# Fitting a minibinder to a GIY-YIG nuclease

Let's begin with a phenylalanine. It sat on a loop of our target, a GIY-YIG nuclease from Acidobacteriota, and both helices of a 74-residue minibinder reached toward it. Nothing here was measured: the structures and the outcomes were all computed.

Our target: MAKEKRYYVYIVASRSRILYVGVTGFLMARVLQHKSGETDGFTKKYSINRLVYYESFRYVNRAIARETEIKKWRREKKVALIEADNPTWEDLAADWGKPALLTADSSRLEAGSE

Our starting binder: SFKEEKEKNYTELLPLIEEMFDTMAEMPGDTSGLVKETFDLTFKFEDKSRDLDAAKGYIKQAKILLAKIKKLAQ

In silico complex, binder last:
């Protein structure tokens, strides 16, 4: 059977909790790109690469709508969203492996269960 | 609206990207370089998705990359 395609809204944080909100169809590969420093600009400059929150969606339009909503929030509301399920701000991607990064097979890896 | 145009850009891009990965999955040998090109393009699109004209430019590049992958798969 073909795998069901998922889309993700995610939040990455620096160690000082500077936040970035994104949407992607390839969560593991995208987060590992943040960690490798291959991203440009703001997230590279502040090492914003710890995955602190994500939501999955079946349909990209719902993921885009949610990302747009979250990006408009004040910081306090983003923090409340993160802390509802991740009060200690753990990096949810701390153990994500690197050998499969950027291969066709890595696009099939789901983010960890939540 | 801006949200609707962003959705249309994603809806146009995603089938191209999926076809690239499906094509590469059928190719013999090491496709890691093409896989990296495909991810790099996808993430550039995602980074610029709020700039609708830049996002359309990456869709055009995606069509070119898909044609390259299909030629290499022959």

That phenylalanine was target F26. Binder helix 1 ran from there toward target V60, I64 and E67, while helix 2 faced target A29, R30 and Q33. Each mutant carried one binder replacement and was compared with the current lead, initially the starting design.

## 1. F39K

We begin with lysine in place of binder F39, which lay against target F26, A29, L102 and S107. Predicted affinity was lower. The mutant could not be placed reliably on the target, but a charge probably suited this largely nonpolar patch poorly.

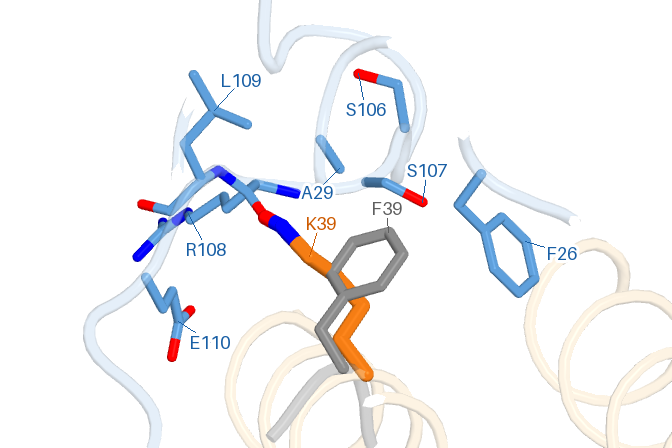
F39K is shown near target F26, A29 and S107, with the old side chain gray, the new one orange and target residues blue. These views use one predicted model apiece and draw its polar contacts as dashes; the text follows the consensus of the predictions, so the two can differ.

## 2. K6R

Binder K6, which touched target I64 and formed a salt bridge with E67, became arginine. This mutant came out ahead in the prediction and became the current lead. Arginine kept the bridge, and elsewhere binder R50 also paired with E67. Binder E46 gained a hydrogen bond to the backbone of target G25, although binder E18 lost its bridge to target K5. Perhaps arginine's longer reach let the helices settle differently.

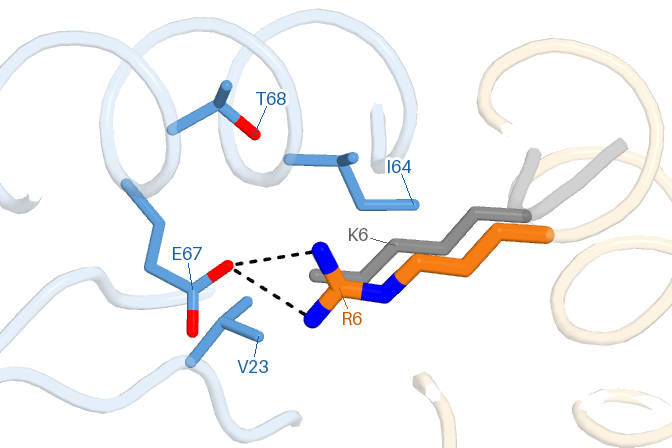
K6R is shown with target I64, E67 and T68.

## 3. F21Y

What about adding a hydroxyl to binder F21, whose ring rested on target F26? Predicted affinity was far lower. No dependable arrangement emerged, so we can only suspect that the hydroxyl was crowded, or buried without a hydrogen-bond partner.

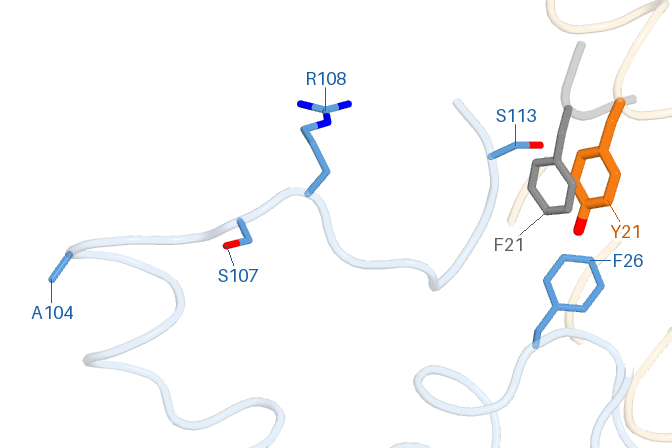
F21Y is shown with target F26, A104 and S107.

## 4. D47Y

Tyrosine replaced binder D47, which formed a salt bridge with target R30 but also sat near the negative charge of target D40. The mutant came out behind in the prediction. The ring leaned on target Y20 and D40, apparently too little compensation for the lost bridge.

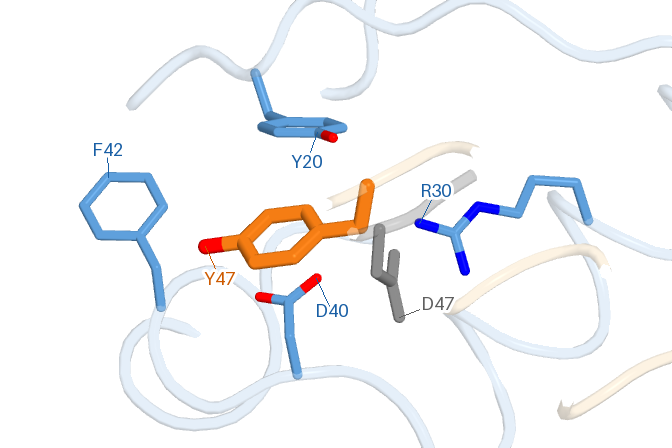
D47Y is shown with target Y20, R30 and D40.

## 5. E46T

Next door, threonine replaced binder E46, which had hydrogen-bonded to target T24 and the backbone of G25. The prediction put this mutant far behind, with no trustworthy picture of the complex. Short, branched and neutral, threonine probably could not stand in for a carboxylate accepting hydrogen bonds.

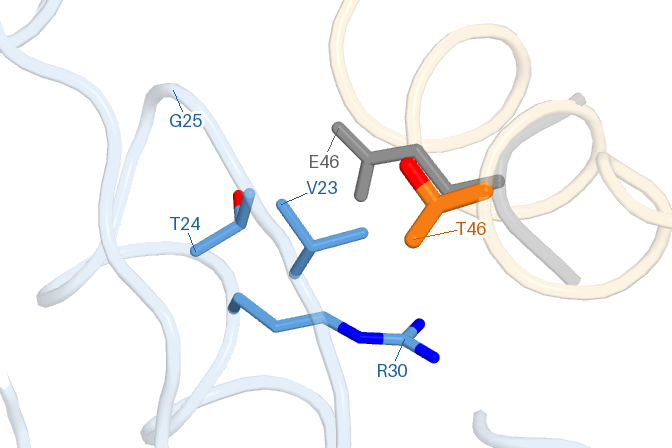
E46T is shown with target T24, G25 and R30.

## 6. F39M

Back at binder F39, which in the current lead touched target F26 and A29, the replacement was methionine. It gave lower predicted affinity. Methionine kept F26 but lost A29, suggesting that a flexible chain, even a nonpolar one, covered this patch less well than a ring.

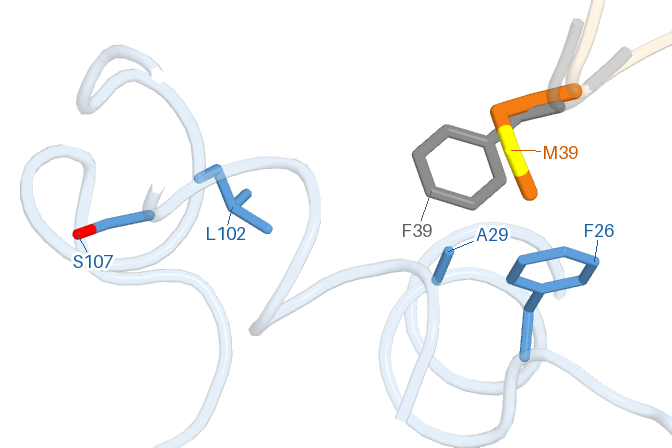
F39M is shown with target F26, A29 and L102.

## 7. F43V

Valine took the place of binder F43, which spread across target F26, A29, R30 and Q33. The result was a far lower predicted affinity. Where the mutant sat was uncertain, but valine was probably too small to span that surface, and it also favors helices less.

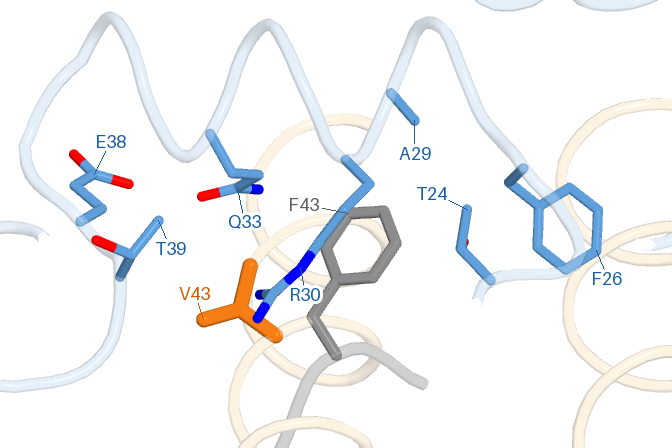
F43V is shown with target F26, A29, R30 and Q33.

## 8. F39H

Could histidine do what binder F39 did against target F26 and A29? Predicted affinity was about the same, and the current lead kept phenylalanine. Histidine touched the same partners, so a flat ring seemed to matter more here than a purely nonpolar side chain.

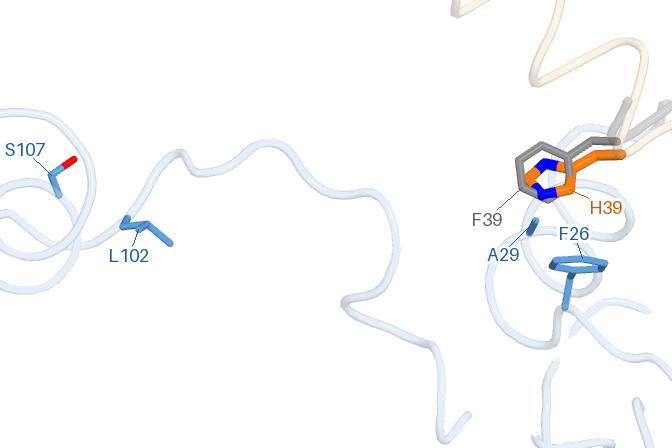
F39H is shown with target F26, A29 and L102.

## 9. L14Y

On helix 1, tyrosine replaced binder L14, which nestled against target Y7 and V60. This mutant came out far ahead in the prediction, and L14Y joined K6R in the current lead.

Tyrosine kept the old contacts, reached target G25 and F26, and hydrogen-bonded to the G25 backbone. The bridge from binder E18 to target K5 also returned. The likely lesson was that the ring filled spare room while delivering its hydroxyl to a backbone partner.

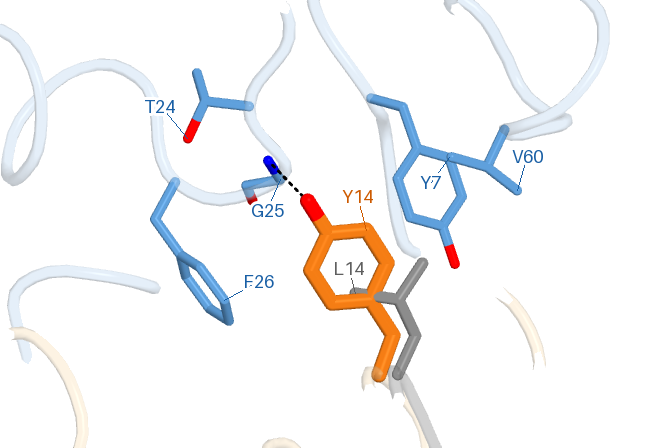
L14Y is shown with target Y7, G25, F26 and V60.

## 10. E18N

Binder E18, with that salt bridge to target K5, became neutral asparagine. The prediction hardly moved, and glutamate stayed. Asparagine only grazed target K5 and F26, while binder Y10 picked up target V23. The bridge may have been worth little, as is common where water competes for the charges.

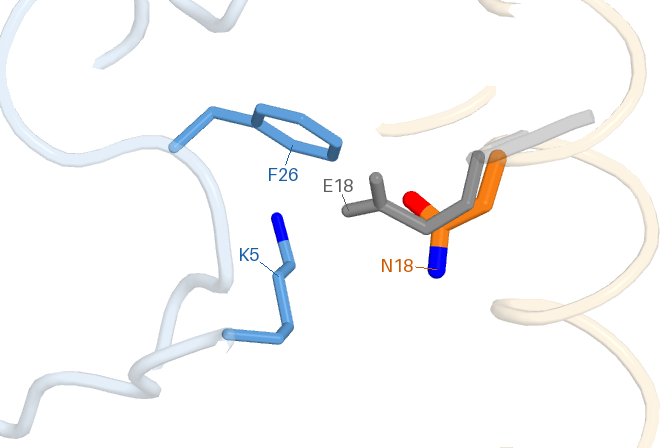
E18N is shown with target K5 and F26.

## 11. D47H

Histidine was tried at binder D47, still paired with target R30 and close to target D40. Predicted affinity was lower than for the current lead. Histidine touched target D40 and hydrogen-bonded to it, but the R30 bridge was gone. As with tyrosine, that attraction seemed to outweigh relief from the neighboring negative charge.

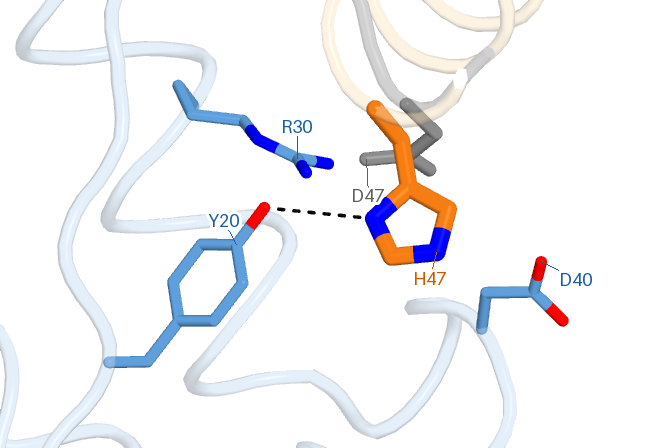
D47H is shown with target Y20, R30 and D40.

## 12. F39Y

Here binder F39, lying over target F26 and A29, became tyrosine. The two designs came out about level in the prediction, so the current lead stood. Tyrosine preserved those contacts, which fit the idea that this position preferred an aromatic ring to the chains of lysine or methionine.

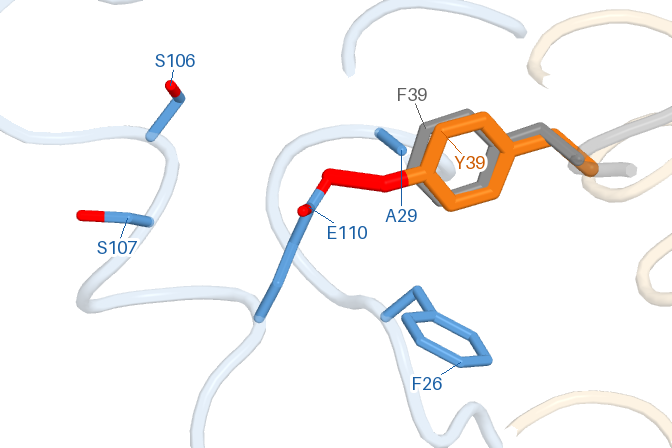
F39Y is shown with target F26, A29 and S107.

## 13. E46D

Aspartate shortened binder E46, the hydrogen-bond partner of target T24 and the G25 backbone, by one carbon. Predicted affinity was higher, and the replacement was carried forward.

Aspartate held on to T24 but gave up G25. Meanwhile, hydrogen bonds appeared from binder D40 to target Q33 and from binder D47 to target Y20, and binder E7 slipped off target I64. The shorter acid may have let helix 2 sit more snugly while keeping the carboxylate that threonine lacked.

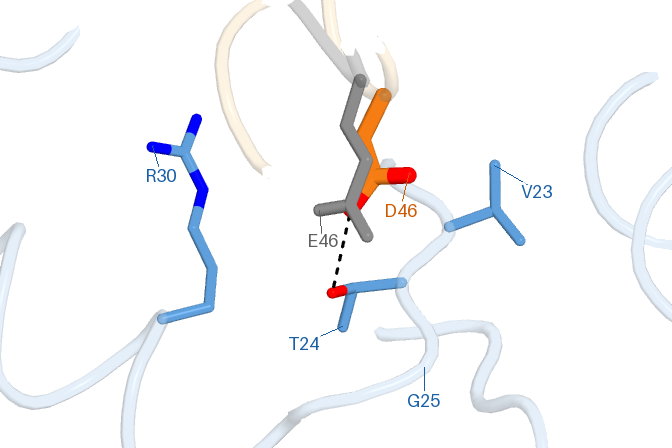
E46D is shown with target T24, G25 and R30.

## 14. F43D

Aspartate was then tried at binder F43, the ring covering target F26, A29, R30 and Q33. This mutant fell far behind in the prediction. It touched Q33 and made a backbone hydrogen bond with R30, but lost F26 and A29. Helix 1 gained some packing, apparently not enough. As with valine, the missing ring was the likely cost.

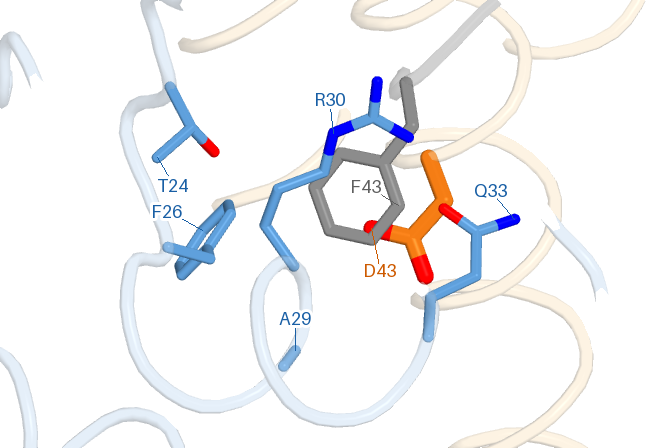
F43D is shown with target F26, A29, R30 and Q33.

## 15. E7V

Binder E7, which rested against target N61, became valine. Predicted affinity was essentially unchanged, and the replacement was not kept. Valine reached target I64 as well as N61, so an added contact did not guarantee a gain.

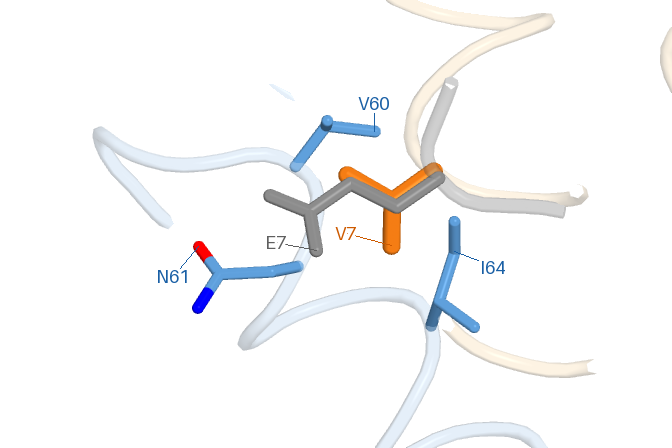
E7V is shown with target V60, N61 and I64.

## 16. Y10F

Phenylalanine replaced binder Y10, removing the hydroxyl from a ring that sat on target V60 and I64. The prediction was roughly a tie, leaving tyrosine in place. Those contacts survived, and binder D46 now touched target V23. The ring presumably did the work here.

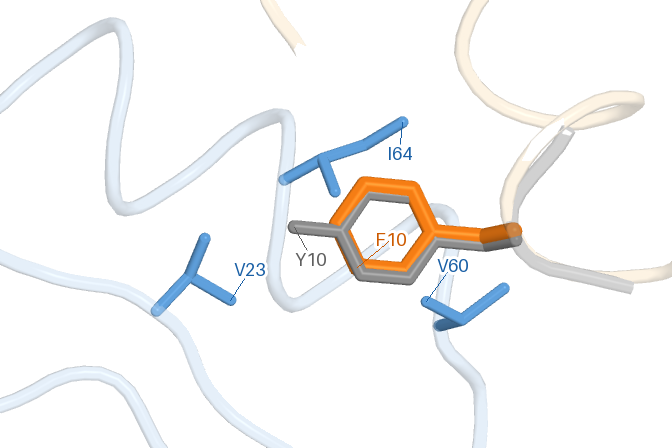
Y10F is shown with target V23, V60 and I64.

## 17. E7K

Lysine reversed the charge of binder E7, the neighbor of target N61. It made no appreciable difference to predicted affinity, and the current lead remained. Lysine still touched N61, and with that neutral partner, charge seemed to matter little.

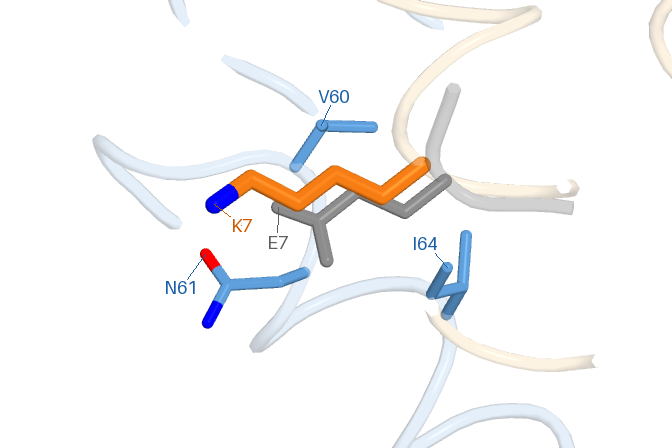
E7K is shown with target V60, N61 and I64.

## What this target wanted

The best design carried K6R, L14Y and E46D. It came out far ahead of the start in the prediction, with a confidently modelled interface.

Its sequence: SFKEEREKNYTELYPLIEEMFDTMAEMPGDTSGLVKETFDLTFKFDDKSRDLDAAKGYIKQAKILLAKIKKLAQ

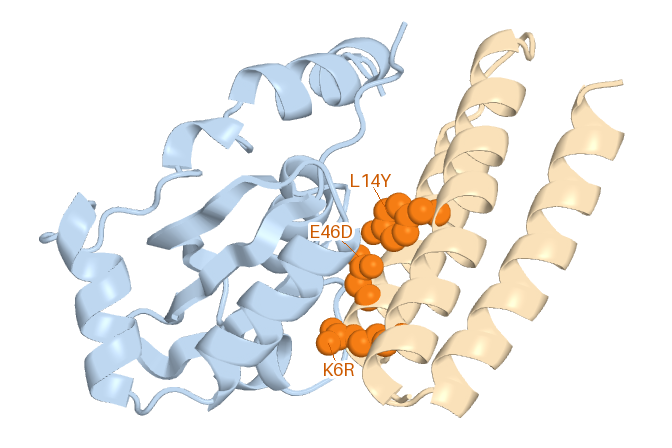
The whole final complex is shown with the target pale blue, the binder pale orange and the side chains changed by K6R, L14Y and E46D as orange spheres.

So we return to target F26. The predictions favored surrounding it with binder rings: phenylalanine at 21 and 43, phenylalanine, tyrosine or histidine at 39, and a tyrosine at 14 that also bonded to the target's G25 backbone. Around that core, they favored arginine at binder position 6 facing target E67, aspartate at 46 facing target T24, and aspartate at 47 facing target R30. Binder positions 7, 10 and 18 tolerated the replacements tried.

What did the predictions warn against? Flexible chains at binder position 39 and rings in place of the acid at 47 were plainly disfavored. The heaviest predicted losses came from adding a hydroxyl at 21, trading the carboxylate at 46 for threonine, and removing the ring at 43.